Biochemist: Which surface of the target does the binder cover?

Structural biologist: The target is a tautomerase cis-CaaD-like domain-containing protein from Pseudomonadota, and our minibinder covers several strands, adjoining loops and a helical patch. The structures are computed, and every effect on binding is a model's judgment of the interface, not a measurement.

Biochemist: The target sequence is: MIPCNCVVQEGQIPDDTAAALRASISEFTERAFGAPAEFSWLAVPERSGFTASAPSTSSIISLRAPRAVSLSEREPLLRELCGIWTDHTKCSLNEIVGVISDPVAE

The starting binder, our first baseline, is: GEESELIVAISDKEKFTNYDKVEAAAEEFVEEFEKDEDVEVEFDSDNPLIYLYAKDSREEILKKIEKVYQKLQKKYKGVQVYAFFLN

Modelled complex:
Amino acid sequence: MIPCNCVVQEGQIPDDTAAALRASISEFTERAFGAPAEFSWLAVPERSGFTASAPSTSSIISLRAPRAVSLSEREPLLRELCGIWTDHTKCSLNEIVGVISDPVAE
Amino acid sequence: GEESELIVAISDKEKFTNYDKVEAAAEEFVEEFEKDEDVEVEFDSDNPLIYLYAKDSREEILKKIEKVYQKLQKKYKGVQVYAFFLN
Repeated sequence: MIPCNCVVQEGQIPDDTAAALRASISEFTERAFGAPAEFSWLAVPERSGFTASAPSTSSIISLRAPRAVSLSEREPLLRELCGIWTDHTKCSLNEIVGVISDPVAE
Repeated sequence: GEESELIVAISDKEKFTNYDKVEAAAEEFVEEFEKDEDVEVEFDSDNPLIYLYAKDSREEILKKIEKVYQKLQKKYKGVQVYAFFLN
């Protein structure tokens, strides 16, 4: 399974939208990495998000890849991941921070 | 005093390219706050997601973040800093 950590601001994403979003992201991780997503969904208090020092409506989706992802693979994967988010939530690309991390070295 | 727990993300607000730039900016952000004895930093080098535990109030840590952001923006064009308070 693919760890997916989401940070959202309370009240910004309706529950049924969040459920559909998680299902679509899990389908994406199955296509990209061969395994479903395992979500950690952290809702921070309303108005707890900032861009630099200014209040913002941003969210984070952070995914830990099961293997090292080359630079050339990373861009289209991030574009697709963030596109899924914006398609469901109707936010702009400036309102979602997408992250794909390589596995932790041991 | 007041304490802040927050997640910081570094991104390129215009593109999904130049991941090396985002990684470099994140590492520099971490280095700046590692010097601050009132702030504990947790960071994975392959990920621009940074966890801060600060002895600062929300207002104080936001001022520190703004200062670092201004430095990063000059060096890494297009870089953006996002903060999300957990408390």

What happens with I to V at position 7 and L to Y at position 62?

Structural biologist: Strand residue I7 grazes target V7 and I60, while helix residue L62 rests on target F50. Predicted affinity is lower. The valine meets target V7 and the tyrosine adds target S53, but binder V81 loses its backbone hydrogen bond to target A52. The bulkier ring may disturb that pairing.

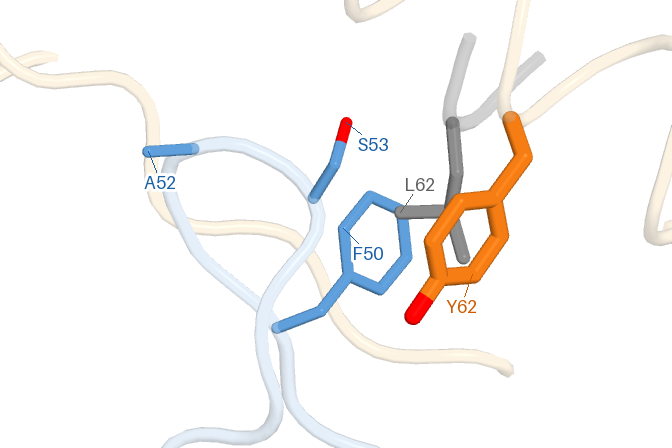
L to Y at position 62 near target F50, A52 and S53, with the old side chain gray, the new orange and target residues blue. Only one of the repeated predictions is pictured each time, with dashes for its possible hydrogen bonds; only those that persist from model to model count as bonds in the text.

Biochemist: And F to L at position 84 with F to N at position 85?

Structural biologist: Both sit on the binder's fourth strand. F84 covers target V7, G49 and S58 through I60; F85 bonds to target S48 through the backbone and touches F50. The pair lowers predicted affinity. Leucine reaches target V7, Q9 and I60, while asparagine keeps the bond but leaves F50, plausibly sacrificing hydrophobic burial.

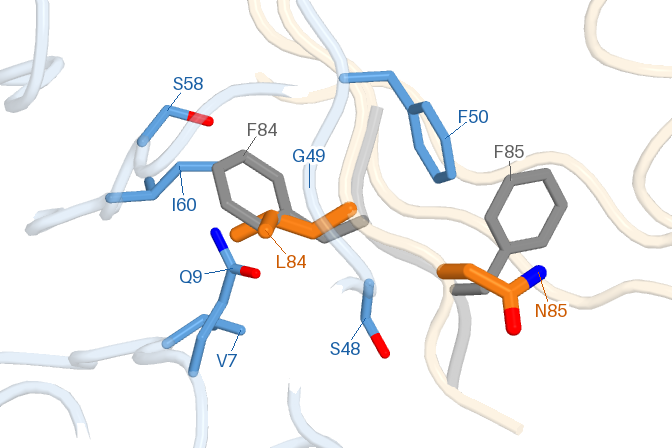
F to L at position 84 and F to N at position 85, near target V7, S48, F50 and I60.

Biochemist: What about F to N at position 16 and F to L at position 85?

Structural biologist: Loop residue F16 lies against target E75, L78, R79, C82 and L93, and F85 against F50. Predicted affinity is far lower. Leucine preserves position 85's contacts, but asparagine only brushes target E75, probably being too small and polar to cover that patch.

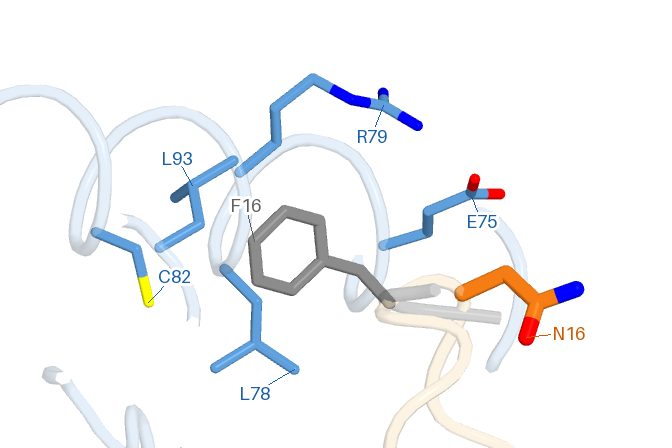
F to N at position 16, beside target E75, L78, R79, C82 and L93.

Biochemist: Suppose it's F to I at position 16, again with F to L at position 85?

Structural biologist: The same rings leave the helical patch and target F50, and predicted affinity is lower. Leucine still touches F50, but isoleucine finds no stable partner, suggesting hydrophobicity alone cannot replace the ring's reach.

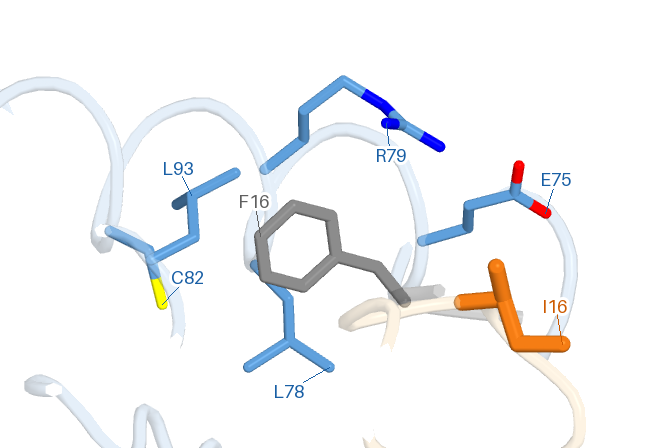
F to I at position 16, beside target L78, C82 and L93.

Biochemist: How about F to Q at position 16 and F to I at position 85?

Structural biologist: Those same phenylalanine contacts are at stake, and this design is also lower in predicted affinity. Isoleucine retains target S48 and F50, whereas glutamine merely skims L78, likely leaving the patch exposed.

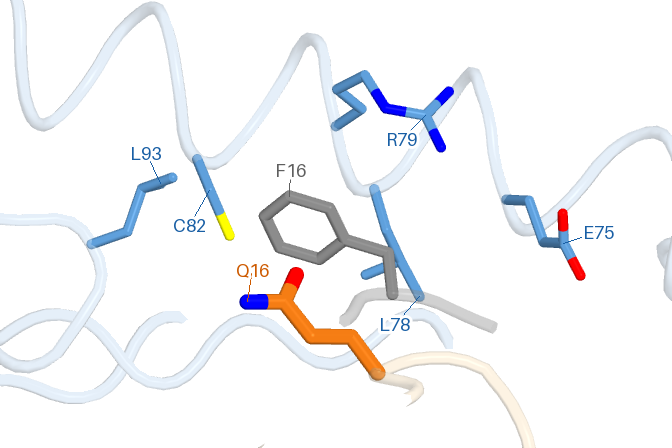
F to Q at position 16, beside target E75, L78 and R79.

Biochemist: What does Y to F at positions 69 and 82 do?

Structural biologist: Helix residue Y69 touches target A52, and strand residue Y82 touches target T51, S58 and V97. Predicted affinity is essentially unchanged, so the baseline stays. Both rings keep their partners, suggesting the hydroxyls contribute little here.

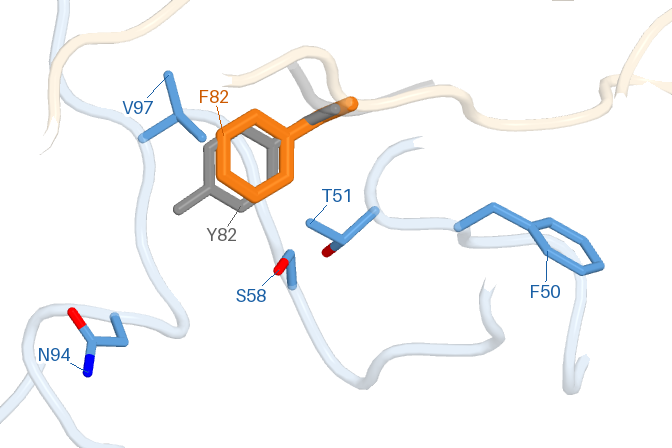
Y to F at position 82, near target T51, S58 and V97.

Biochemist: And F to V at position 16 with L to F at position 62?

Structural biologist: F16 covers the helical patch and L62 meets target F50. The result is far lower predicted affinity. Valine hardly reaches target L78, and although the new ring touches F50, the backbone bond to target A52 disappears again. Both losses may contribute.

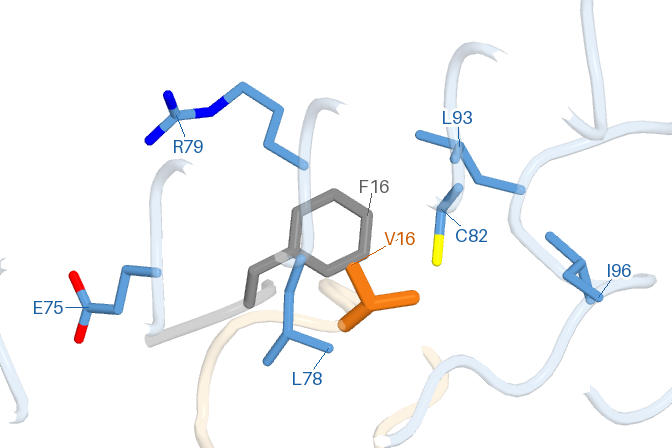
F to V at position 16, beside target L78, C82 and L93.

Biochemist: What about D to Q at position 46 and F to I at position 85?

Structural biologist: Loop residue D46 grazes target S101 through P103, and F85 engages target S48 and F50. Predicted affinity ends up lower. Position 46 gains a backbone hydrogen bond to target S101 and contact with V104, while isoleucine keeps both partners. The contacts don't explain the decline.

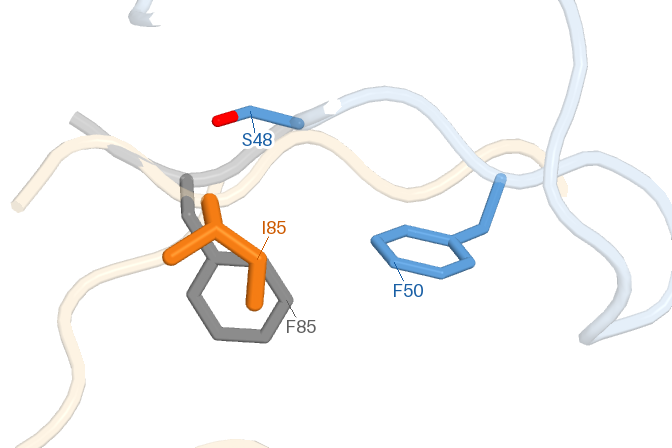
F to I at position 85, beside target S48 and F50.

Biochemist: And F to Y at position 84 with F to M at position 85?

Structural biologist: The original rings lie on the target's strands, around V7, I60 and F50. This design has lower predicted affinity. Yet tyrosine adds target Q9, V44 and a hydrogen bond to the S58 backbone, and methionine retains F50. Perhaps a flexible chain replaces F85 poorly, but neither substitution is isolated.

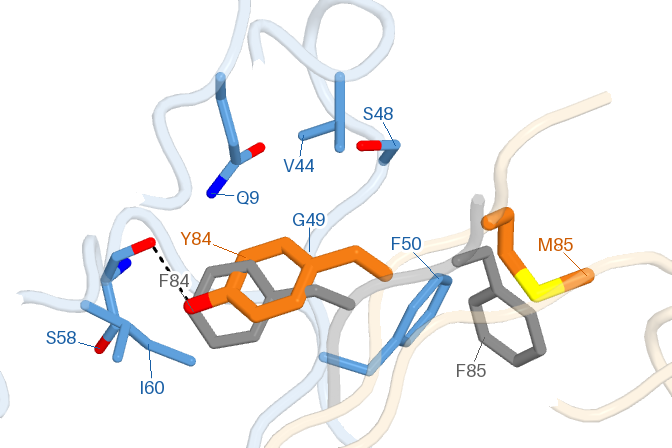
F to Y at position 84 and F to M at position 85, near target Q9, V44, F50 and S58.

Biochemist: How do S to L at position 11 and L to G at position 62 fare?

Structural biologist: Strand residue S11 scarcely touches target V97, while L62 contacts target F50. Predicted affinity is much lower. The new leucine meets V97, but glycine holds nothing, and the bond to target A52 goes. Glycine may also destabilize the binder's helix.

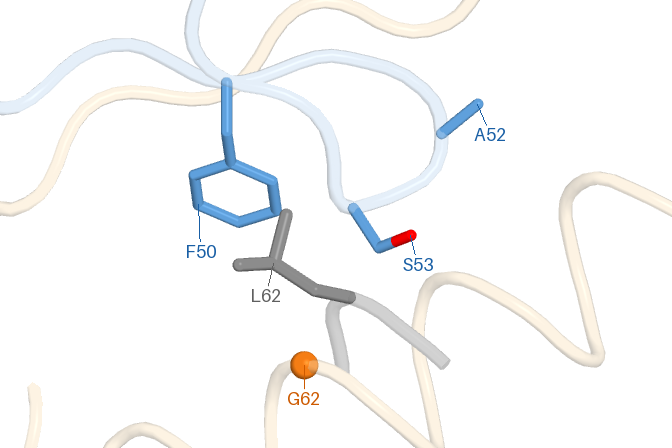
L to G at position 62, near target F50, A52 and S53.

Biochemist: What about S to D at position 11 and F to V at position 84?

Structural biologist: S11 is just within reach of target V97, and F84 spans V7 to I60. Predicted affinity is higher, making this the new baseline. Aspartate settles against V97, and valine against target V7, S48 and G49. Binder Y82 trades target T51 for G49, F50 and a hydrogen bond to Q9. The smaller, strand-favoring valine may make room for that, though either substitution could drive the gain.

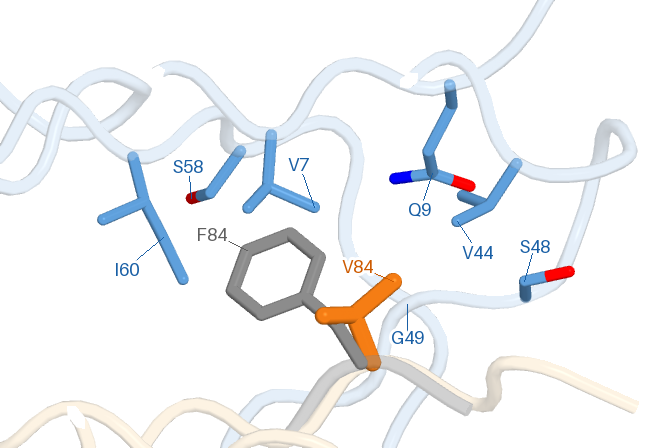
F to V at position 84, near target V7, Q9, S48, G49 and I60.

Biochemist: From there, F to G at position 16 and V to A at position 84?

Structural biologist: F16 still covers the helical patch, and V84 touches target V7, S48 and G49. Predicted affinity holds about level, and the baseline stands. Glycine only brushes target E75 and L78, and alanine meets V44. Binder K15 gains target C82, perhaps compensating, so F16 is not always indispensable.

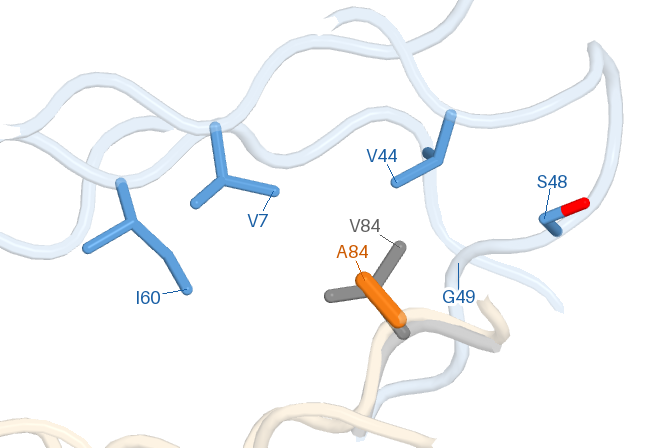
V to A at position 84, near target V7, V44, S48 and G49.

Biochemist: And D to A at position 46, also with V to A at position 84?

Structural biologist: D46 now has no stable contact, while V84 has those same three partners. There is no clear change in predicted affinity, so neither is kept. A46 grazes target R64 and A84 again meets V44, suggesting position 84 needs little bulk.

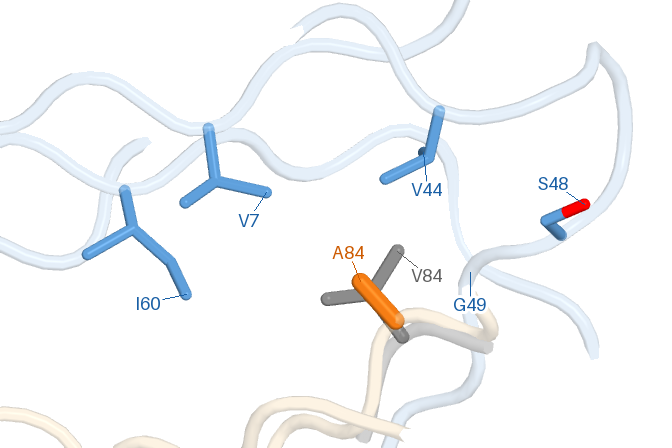
V to A at position 84, beside target V7, V44 and I60.

Biochemist: What about E to L at position 66 and A to S at position 83?

Structural biologist: Helix residue E66 hydrogen-bonds to target S53, and strand residue A83 pairs with the backbone of target F50. Predicted affinity is higher, and both substitutions join the baseline. Serine preserves the pairing, while L66 and binder L62 each nestle against S53 and form a backbone hydrogen bond to it. The helix plausibly seats better on that loop, though serine's share is unknown.

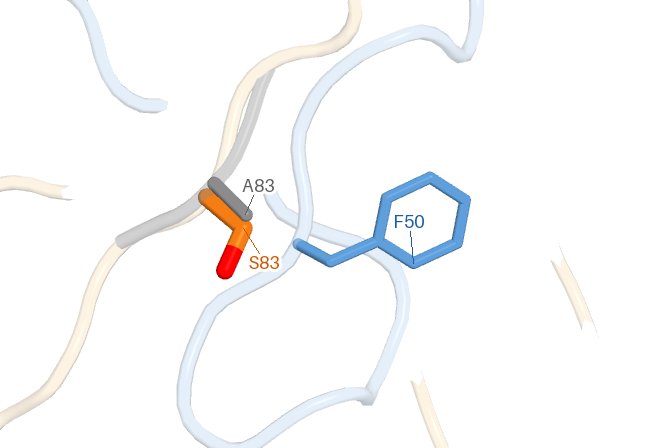
A to S at position 83, beside target F50.

Biochemist: And F to E at position 16 with Y to P at position 69?

Structural biologist: F16 occupies the helical patch and Y69 touches target A52. Predicted affinity drops far below the baseline. Glutamate only skims target E75 and R79. Proline still touches A52 but may distort the helix, and binder L62 loses its bond to target S53.

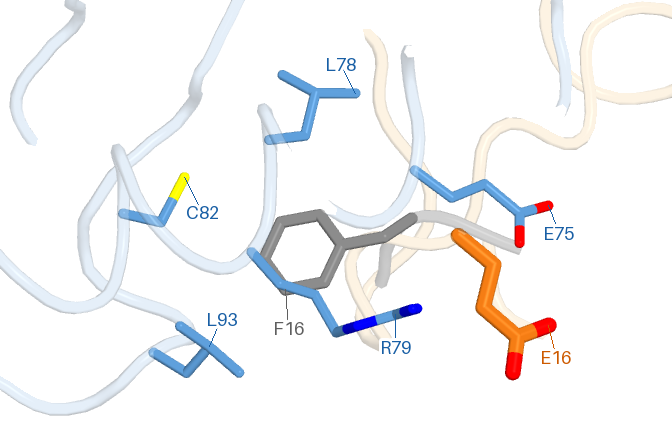
F to E at position 16, beside target E75, L78 and R79.

Biochemist: How about I to D at position 65 and F to M at position 85?

Structural biologist: Helix residue I65 lightly touches target S53, and F85 lies against target S48 and F50. Here predicted affinity is far lower. Aspartate makes no lasting contact, and methionine keeps only the backbone bond. A charge replacing isoleucine may also unsettle the binder's own packing.

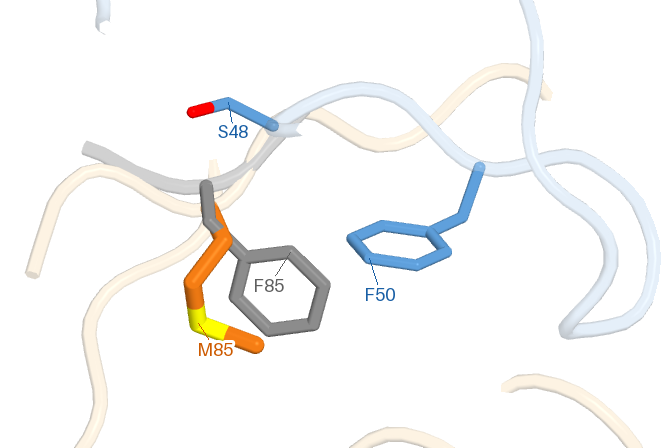
F to M at position 85, beside target S48 and F50.

Biochemist: And Y to Q at position 69 with V to F at position 84?

Structural biologist: Y69 meets target A52, and V84 meets target V7, V44, S48 and G49. Predicted affinity stays about the same, as does the baseline. Glutamine retains A52, and the ring regains target S58 through I60, while binder N47 loses target S101. These shifts may cancel, which cautions against crediting valine alone for the earlier gain.

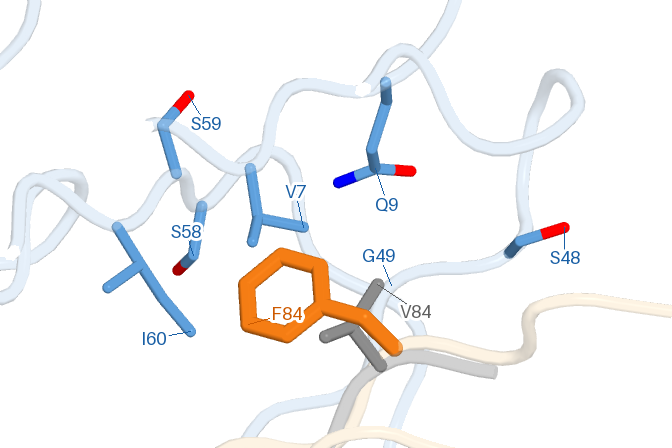
V to F at position 84, near target V7, Q9, S58 and I60.

Biochemist: Which design is best overall?

Structural biologist: The baseline carrying D11, L66, S83 and V84, with a confidently modelled interface and far higher predicted affinity than the start: GEESELIVAIDDKEKFTNYDKVEAAAEEFVEEFEKDEDVEVEFDSDNPLIYLYAKDSREEILKKILKVYQKLQKKYKGVQVYSVFLN

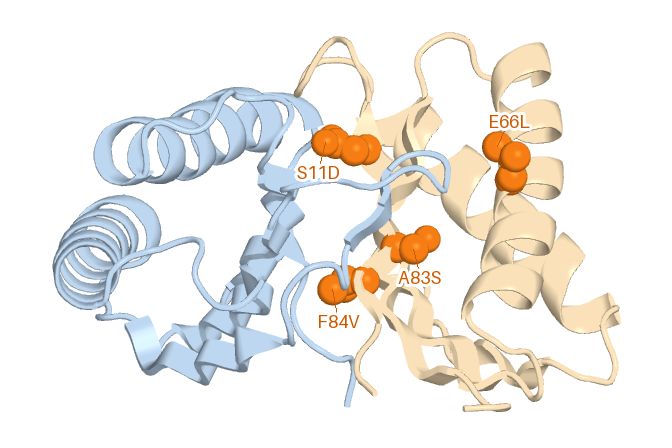
The final complex, with the target pale blue, the binder pale orange and side chains that differ from the start as orange spheres.

Biochemist: So what does this target want?

Structural biologist: The predictions favor a binder strand whose positions 81, 83 and 85 pair with the backbone of target A52, F50 and S48. They favor an aromatic ring at 82, phenylalanine at 85 and leucine at 62 around target F50, and phenylalanine at 16 on the helical patch. Aspartate at 11 with valine at 84, and leucine at 66 with serine at 83, help as pairs. Position 84 tolerates several hydrophobic sizes, and 69 accepts phenylalanine or glutamine.

The predictions argue against aromatics or glycine at 62, aspartate at 65, proline at 69, and replacing F85 or, usually, F16. Because substitutions come in pairs, each single-position preference remains an inference.